The binder covered a patch of β-strands and adjoining loops on coenzyme PQQ synthesis protein D (PqqD) from Pseudomonadota. The strands offered hydrophobic side chains and accessible backbone groups, while the loops carried negatively charged aspartates.

Target sequence: MFSANARINKRQDQLTSEIDGKVILLEADSGKYFAFDDISTDIWNRLDTTPLLADLCNALAKDYDADLKTIQMDVYKLISMLASNNLIEISE

Starting minibinder, 94 residues: SKKLKKLKNFGNKMLDFLLRRYSEDKGEEGKEKKEKLEIEFRKQIKNGKSLEELVKVAEKMKKVFLELFKDNPKLKKKVFIVTDFLIVISELLQ

Predicted structure:
């Protein structure tokens, strides 16, 4: 679905905390809470330094010694959820 | 402690959020008040010695910002949302 050149940018109107190594995120306009598991937390935190989708997936596949296509499926699913909840903006 | 530092960090993010909304609502007219509120509440957050004390600071912020936004229902809703979230974070940290 997403271009390999997609750039993922966090929106400013969410508040976060980390509890037991997992991100809990509030989208302050809607009041919705999001609790991330370990992998989603890792992806979320990596977006600060690795916003290009292709680089993000490659880094995750390398760091987890995992199949790139499996990583891409998981990352794309998370990115889709984040975008649909207005937590990120995607640009090219 | 790590728990206290985490709640202080969130408290400062909450303050940043509320001050940003205040600036957007009042513009230059509110600049002096914004600066005074920032100094006061950052000090109270810094000086908090327990999760309970930080919750009390959040309740003070809630009362102040609800009054400041009394004529703006959308901003009042945001004050409830973010201050309630601090309480949730505090409970999860315990």
């Amino acid at each position: 679905m997403f271009s390999a050149n997609a750039r993922i940018n966090k929106r400013q109107d969410q508040l976060t905390s980390e509890i037991d190594g997992k991100v809990i995120l509030l989208e302050a306009d809607s009041g919705k809470y999001f609790a991330f598991d370990d992998i989603s937390t890792d992806i979320w935190n990596r977006l600060d330094t690795t916003p290009l989708l292709a680089d993000l997936c490659n880094a995750l596949a390398k760091d987890y010694d995992a199949d790139l296509k499996t990583i891409q499926m998981d990352v794309y699913k998370l990115i889709s959820m984040l975008a649909s909840n207005n937590l990120i903006e995607i640009s090219e | 402690s790590k728990k206290l530092k985490k709640l202080k960090n969130f408290g400062n993010k909450m303050l940043d959020f509320l001050l940003r909304r205040y600036s957007e609502d009042k513009g230059e007219e509110g600049k002096e008040k914004k600066e005074k509120l920032e100094i006061e509440f950052r000090k109270q957050i810094k000086n908090g010695k327990s999760l309970e004390e930080l919750v009390k600071v959040a309740e003070k912020m809630k009362k102040v910002f609800l009054e400041l936004f009394k004529d703006n229902p959308k901003l009042k809703k945001k004050v409830f949302i973010v201050t309630d979230f601090l309480i949730v974070i505090s409970e999860l940290l315990q």

All structures here were computed, and each outcome came from comparing predicted interfaces, with nothing measured experimentally.

The starting binder used helices 1 and 4. On helix 1, Phe10 and Phe17 lay against target Leu15, Lys6 and Lys13 hydrogen-bonded to target Glu18 and Thr16 respectively, and Arg21 formed a salt bridge with target Asp13. On helix 4, Lys78 paired with target Asp29, and Ile81, Val82, Phe85, Ile89, Leu92 and Leu93 laid a hydrophobic stripe across the site. Each variant was made from the best design up to that point, called the parent.

## Variant 1: position 18

Changing leucine 18 to phenylalanine in helix 1 improved predicted binding. Neither side chain had a stable contact with the target. Elsewhere, binder Phe85 picked up target Leu25, while binder Leu93 lost target Ile19. The larger ring may have adjusted how the helices sat, but the contacts do not clearly explain the gain. This variant became the parent.

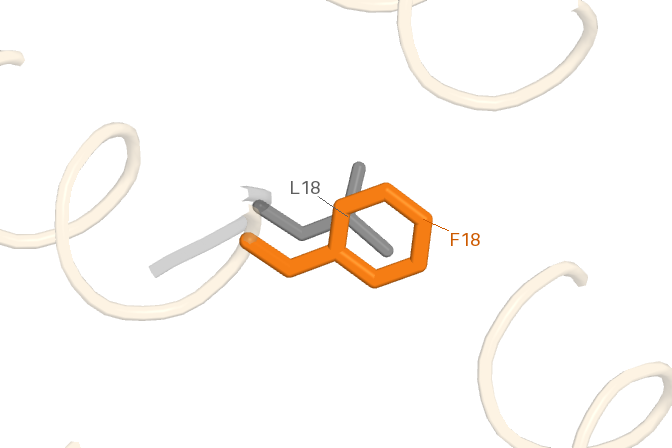
Leucine 18 to phenylalanine, with the old side chain gray and the new one orange; target residues, blue in close-ups, are too distant to appear here. The close-ups each come from a single predicted structure, whose polar contacts are dashed; the text counts only contacts that most of the models share.

## Variant 2: position 17

The substitution of phenylalanine 17 to glutamate in helix 1 made the design far less likely to bind, by the model. The ring had rested against target Asp13, Leu15 and Ala28, and glutamate held none of them. Binder Leu93 regained target Ile19, but that did not compensate. A carboxylate is probably a poor match here, since it covers little nonpolar surface and brings negative charge toward an aspartate.

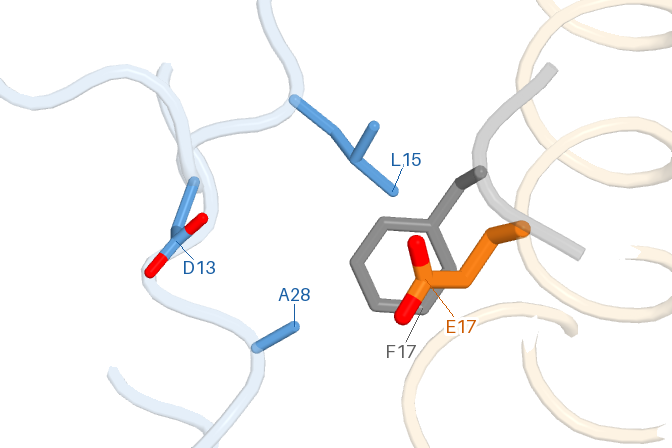
Phenylalanine 17 to glutamate, with target Asp13, Leu15 and Ala28.

## Variant 3: position 85

On helix 4, changing phenylalanine 85 to leucine sharply reduced predicted binding. Phe85 had spanned target Ile24, Leu25, Leu26 and Tyr33, and with leucine the model could not place the binder reliably. Leucine is also hydrophobic, so the result suggests that this patch needed the breadth or flat shape of the ring as well.

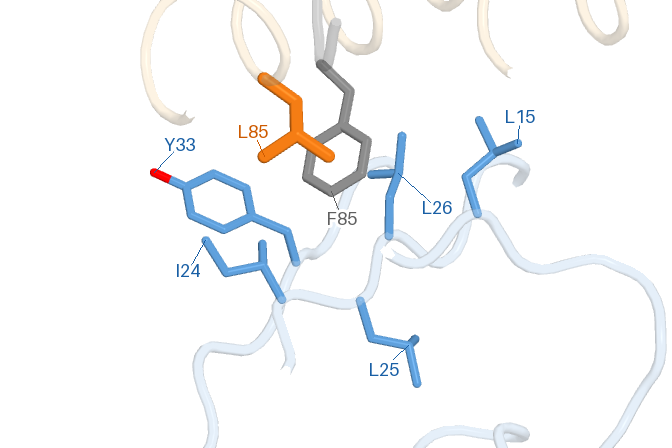
Phenylalanine 85 to leucine, among target Leu15, Ile24, Leu25, Leu26 and Tyr33.

## Variant 4: position 6

Predicted binding was essentially unchanged on going from lysine 6 to glutamine in helix 1. Both side chains hydrogen-bonded to the backbone of target Glu18, and binder Ile81 gained a contact with target Ala28. A neutral amide can donate a hydrogen bond too, so the positive charge seemed dispensable here. The parent kept Lys6.

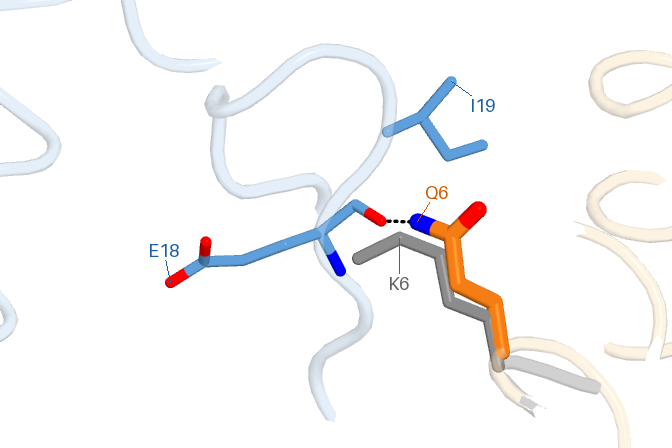
Lysine 6 to glutamine, beside target Glu18 and Ile19.

## Variant 5: position 13

Switching lysine 13 to arginine in helix 1 was expected to reduce affinity. Lysine had hydrogen-bonded to both the backbone and the side chain of target Thr16, whereas arginine only grazed target Leu15. Because the charge was preserved, the likely cause was geometry: the compact amino group fitted an arrangement that the broad guanidinium group did not reproduce.

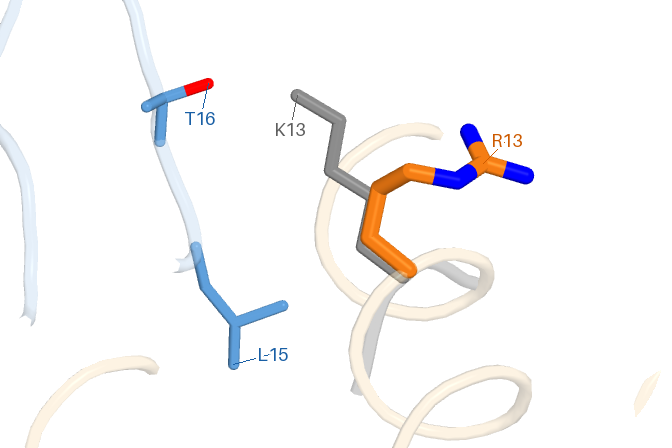
Lysine 13 to arginine, with target Leu15 and Thr16.

## Variant 6: position 92

Near the end of helix 4, changing leucine 92 to tyrosine reduced predicted binding. Either residue lay against target Ile19, so the larger ring found no new partner, and binder Phe85 lost its contact with target Leu25. Extra bulk at this end of the helix may have disturbed the fit farther along it.

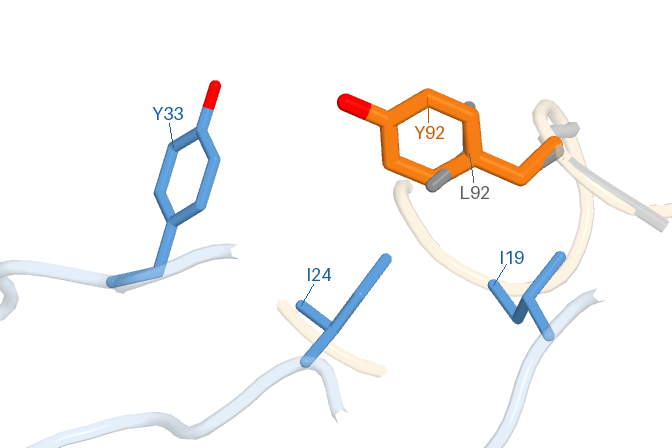
Leucine 92 to tyrosine, near target Ile19, Ile24 and Tyr33.

## Variant 7: position 13

By the model, changing lysine 13 to leucine left the design less likely to bind. Leucine brushed target Leu15 and Thr16, but its side chain cannot form the hydrogen bonds that lysine made to Thr16. Together with the arginine result, this suggested that those bonds were worth more than a light touch on the strand.

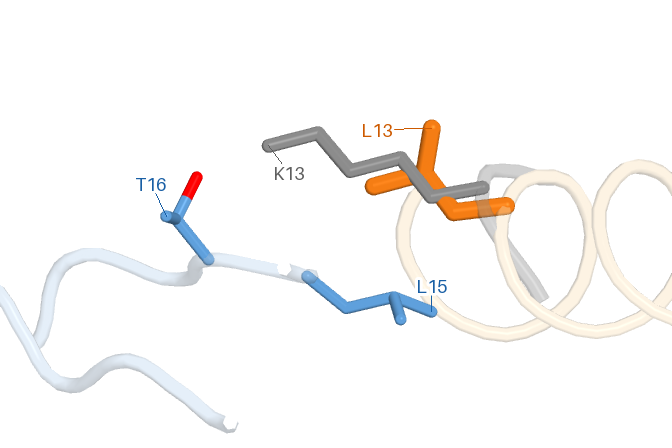
Lysine 13 to leucine, alongside target Leu15 and Thr16.

## Variant 8: position 17

Changing phenylalanine 17 to aspartate was expected to reduce affinity greatly. Aspartate still reached target Leu15 but gave up target Asp13 and Ala28. Binder Lys13 also lost its bond to the side chain of target Thr16, and binder Arg21 its salt bridge to target Asp13, although binder Leu93 regained target Ile19. As with glutamate, lost ring packing and charge repulsion were the probable causes.

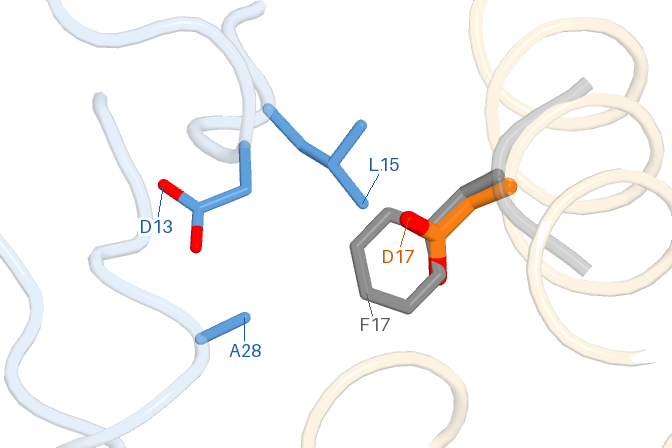
Phenylalanine 17 to aspartate, facing target Asp13, Leu15 and Ala28.

## Variant 9: position 85

Predicted binding fell steeply with the substitution of phenylalanine 85 to isoleucine. Without the ring across target Ile24, Leu25, Leu26 and Tyr33, no dependable bound arrangement emerged, so there were no new contacts to interpret. Isoleucine branches closer to the backbone than leucine, but apparently neither aliphatic shape could stand in for phenylalanine.

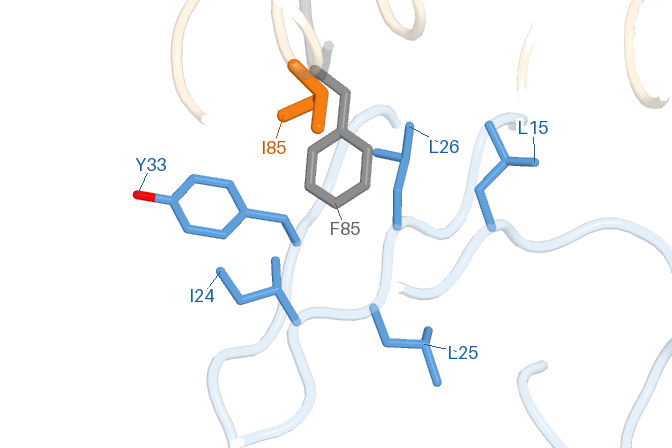
Phenylalanine 85 to isoleucine, with target Leu15, Ile24, Leu25, Leu26 and Tyr33.

## Variant 10: position 10

In helix 1, changing phenylalanine 10 to leucine was expected to enhance affinity. Phenylalanine had touched target Leu15 and Thr16, and leucine kept only Leu15. Helix 4, however, gained contacts: binder Phe85 with target Leu15, binder Ile89 with target Ile24, and binder Leu93 with target Ile19. The smaller side chain plausibly let that helix settle more closely onto the strands. Leu10 joined Phe18 in the new parent.

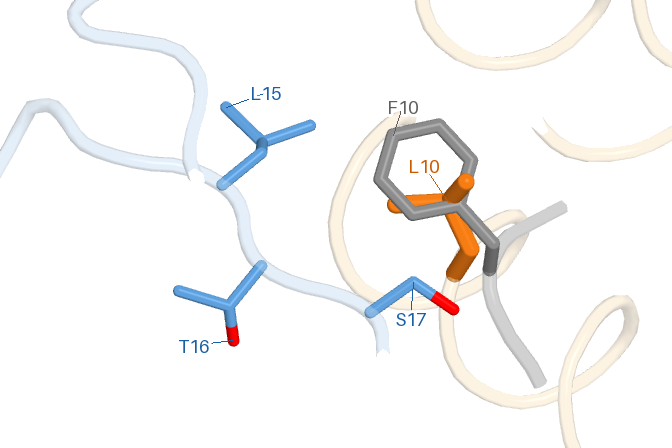
Phenylalanine 10 to leucine, next to target Leu15, Thr16 and Ser17.

## Variant 11: position 85

Going from phenylalanine 85 to valine made binding much less likely, by the model. In this parent the ring touched target Leu15 as well as Ile24, Leu25, Leu26 and Tyr33. With valine, the binder's placement became uncertain, presumably because so short a side chain could not bridge those residues.

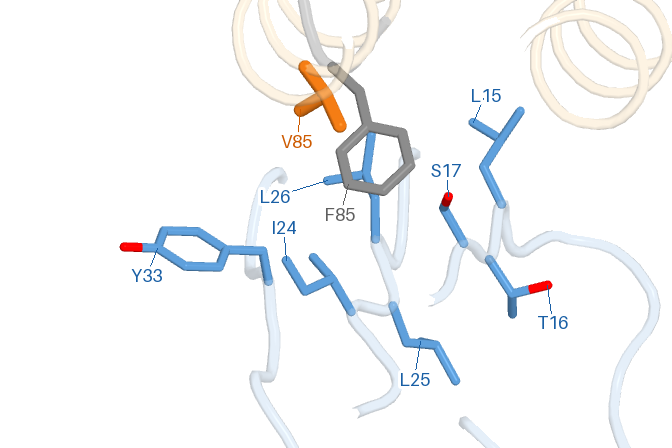
Phenylalanine 85 to valine, with target residues including Leu15, Ile24, Leu26 and Tyr33.

## Variant 12: position 17

Changing phenylalanine 17 to tyrosine left predicted binding about where it was. Tyrosine kept target Asp13 and Ala28 but lost Leu15. Binder Lys78 gained a hydrogen bond to the backbone of target Asp29, while the salt bridge from binder Arg21 to target Asp13 disappeared. Retaining an aromatic ring seemed sufficient, with no net benefit from the hydroxyl, and Phe17 stayed.

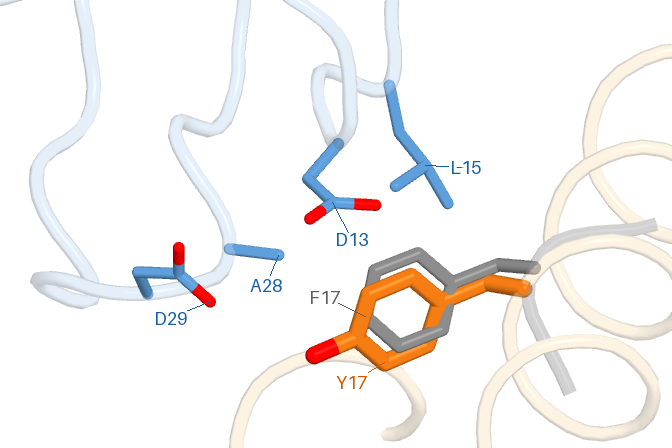
Phenylalanine 17 to tyrosine, with target Asp13, Leu15, Ala28 and Asp29.

## Variant 13: positions 6 and 21

Two helix 1 substitutions, lysine 6 to threonine and arginine 21 to lysine, together improved predicted binding. Thr6 gave up the hydrogen bond to the backbone of target Glu18 and only skimmed target Ser17 and Glu18. Lys21 maintained the salt bridge that arginine had made to target Asp13. These contacts do not account for the improvement, and neither substitution was tested alone. Both were carried into the new parent.

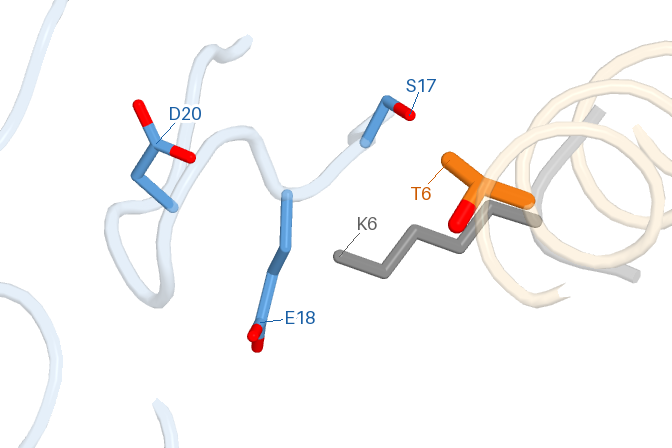
Lysine 6 to threonine, near target Ser17, Glu18 and Asp20.

## Variant 14: positions 13 and 78

Combining lysine 13 to serine with lysine 78 to tryptophan had little effect on expected affinity. Ser13 lost the hydrogen bonds to target Thr16 and made only glancing contact with target Leu15. On helix 4, Trp78 stayed against target Asp29, exchanged the salt bridge for a hydrogen bond, and also reached target Ala28. The indole may have offset a loss at position 13, but the two effects could not be separated. Neither substitution was kept.

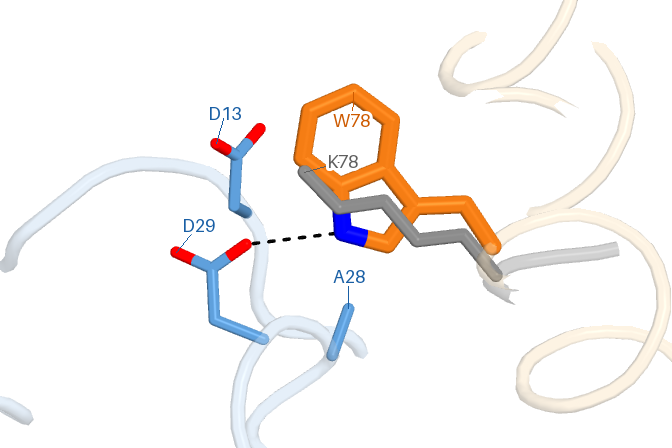
Lysine 78 to tryptophan, with target Asp13, Ala28 and Asp29.

## Variant 15: positions 85 and 88

Changing phenylalanine 85 to serine and valine 88 to leucine, both in helix 4, greatly reduced predicted binding. In the parent, Phe85 covered the hydrophobic patch and Val88 leaned on target Tyr33; the variant yielded no trustworthy complex. Given the single substitutions at position 85, loss of the ring was the likelier cause, and the effect of Leu88 remained unknown.

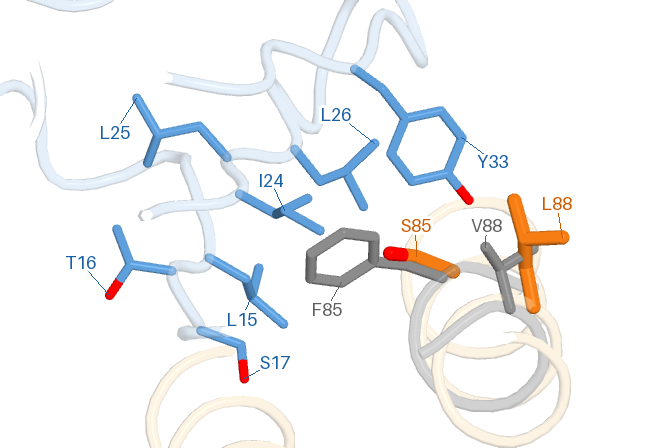
Phenylalanine 85 to serine and valine 88 to leucine, with target residues including Leu15, Ile24, Leu26 and Tyr33.

## Variant 16: positions 17 and 20

The pairing of phenylalanine 17 to arginine with arginine 20 to tyrosine in helix 1 was less likely to bind, by the model. Arg17 lost target Ala28 but lay along target Asp13, Gln14 and Leu15, hydrogen-bonded to the target backbone at Gln12 and Gln14, and formed a salt bridge with Asp13. Tyr20 lost arginine's bridge to that aspartate and found no lasting partner. Binder Lys78 also paired with target Asp13, while losing its packing against target Asp29. The new polar contacts apparently did not repay what was removed, though the cost cannot be assigned to either substitution.

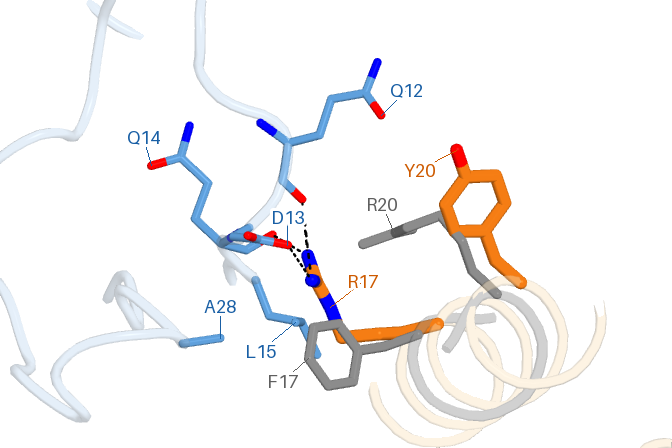
Phenylalanine 17 to arginine and arginine 20 to tyrosine, with target Gln12, Asp13, Gln14, Leu15 and Ala28.

## Variant 17: position 88

Predicted binding was about the same after changing valine 88 to threonine. Threonine has nearly the shape of valine and kept the contact with target Tyr33, which probably explains the tolerance. Binder Lys78 gained a salt bridge to target Asp13 and lost its packing against target Asp29, and binder Ile81 reached target Ala28. The parent retained Val88.

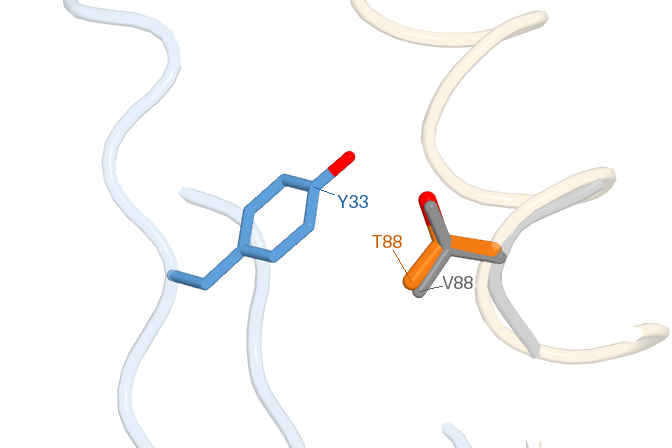
Valine 88 to threonine, beside target Tyr33.

## Variant 18: positions 14 and 89

Together, methionine 14 to tryptophan in helix 1 and isoleucine 89 to tyrosine in helix 4 were expected to reduce affinity severely. Position 14 had only marginal contact with target Leu15 either way. Ile89 had sat against target Ser17 and Ile24; tyrosine kept Ser17, traded Ile24 for Ile19, and hydrogen-bonded to Ser17 and the backbone of target Glu18.

Meanwhile, binder Arg20 lost its salt bridge to target Asp13, binder Lys78 its packing against target Asp29, and binder Phe85 its contact with target Leu15. Such scattered losses suggest that one or both bulky rings shifted the overall fit.

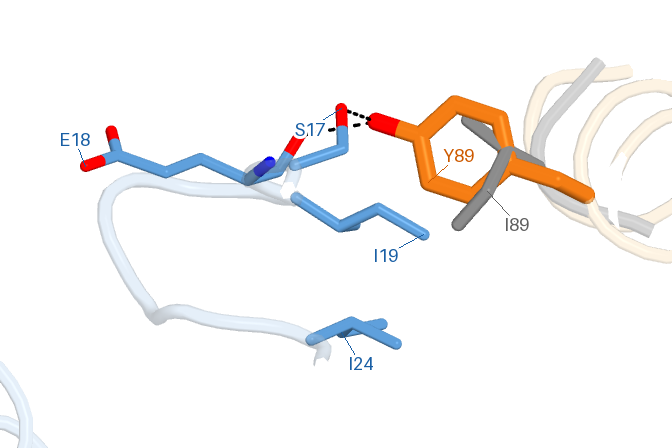
Isoleucine 89 to tyrosine, with target Ser17, Glu18, Ile19 and Ile24.

## Variant 19: positions 35 and 80

Changing glutamate 35 to aspartate in helix 2 and phenylalanine 80 to arginine in helix 4 made no appreciable difference to predicted binding. Neither position engaged the target consistently before or after, which may be why even exchanging a ring for a charge was tolerated. The pair was not carried forward.

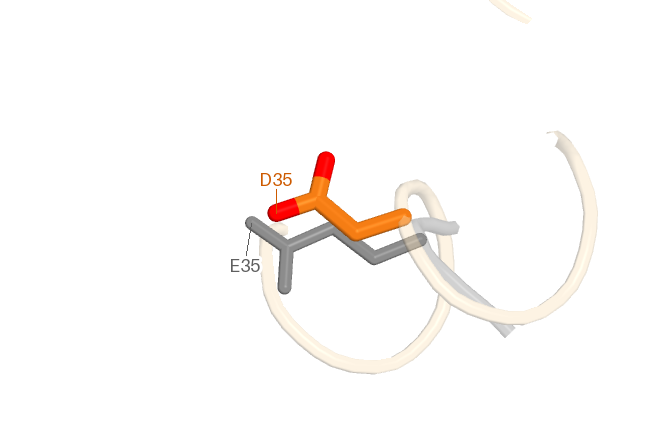
Glutamate 35 to aspartate, with no target residue near enough to be drawn.

## The final design and what the target favored

The best design was variant 13, which carried lysine 6 to threonine, phenylalanine 10 to leucine, leucine 18 to phenylalanine and arginine 21 to lysine. By the model, it was far more likely to bind than the starting design.

Final sequence: SKKLKTLKNLGNKMLDFFLRKYSEDKGEEGKEKKEKLEIEFRKQIKNGKSLEELVKVAEKMKKVFLELFKDNPKLKKKVFIVTDFLIVISELLQ

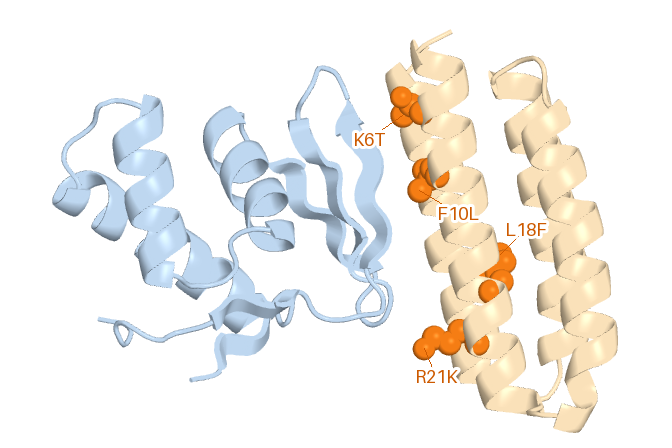
The whole final complex, with the target pale blue, the binder pale orange and side chains that differ from the start shown as orange spheres.

Above all, the predictions favored two aromatic anchors on the binder. Position 85 called for phenylalanine over target Leu15, Ile24, Leu25, Leu26 and Tyr33, and position 17 for phenylalanine or tyrosine against target Asp13 and Ala28. Aliphatic binder residues surrounded them: Leu10, Ile81, Val82, Val88, Ile89 and Leu93. Leucine did better than the aromatic residue tried at both 10 and 92, threonine was acceptable at 88, and phenylalanine was preferred at 18 despite having no stable target contact.

Among polar contacts, the predictions favored binder Lys13 hydrogen-bonded to target Thr16. The best design also met the acidic loops with positive charge, pairing binder Arg20 and Lys21 with target Asp13 and binder Lys78 with target Asp29. The changes to avoid, by the model, were a smaller nonaromatic residue at 85, an acid at 17, arginine or leucine at 13, and large rings introduced together at 14 and 89.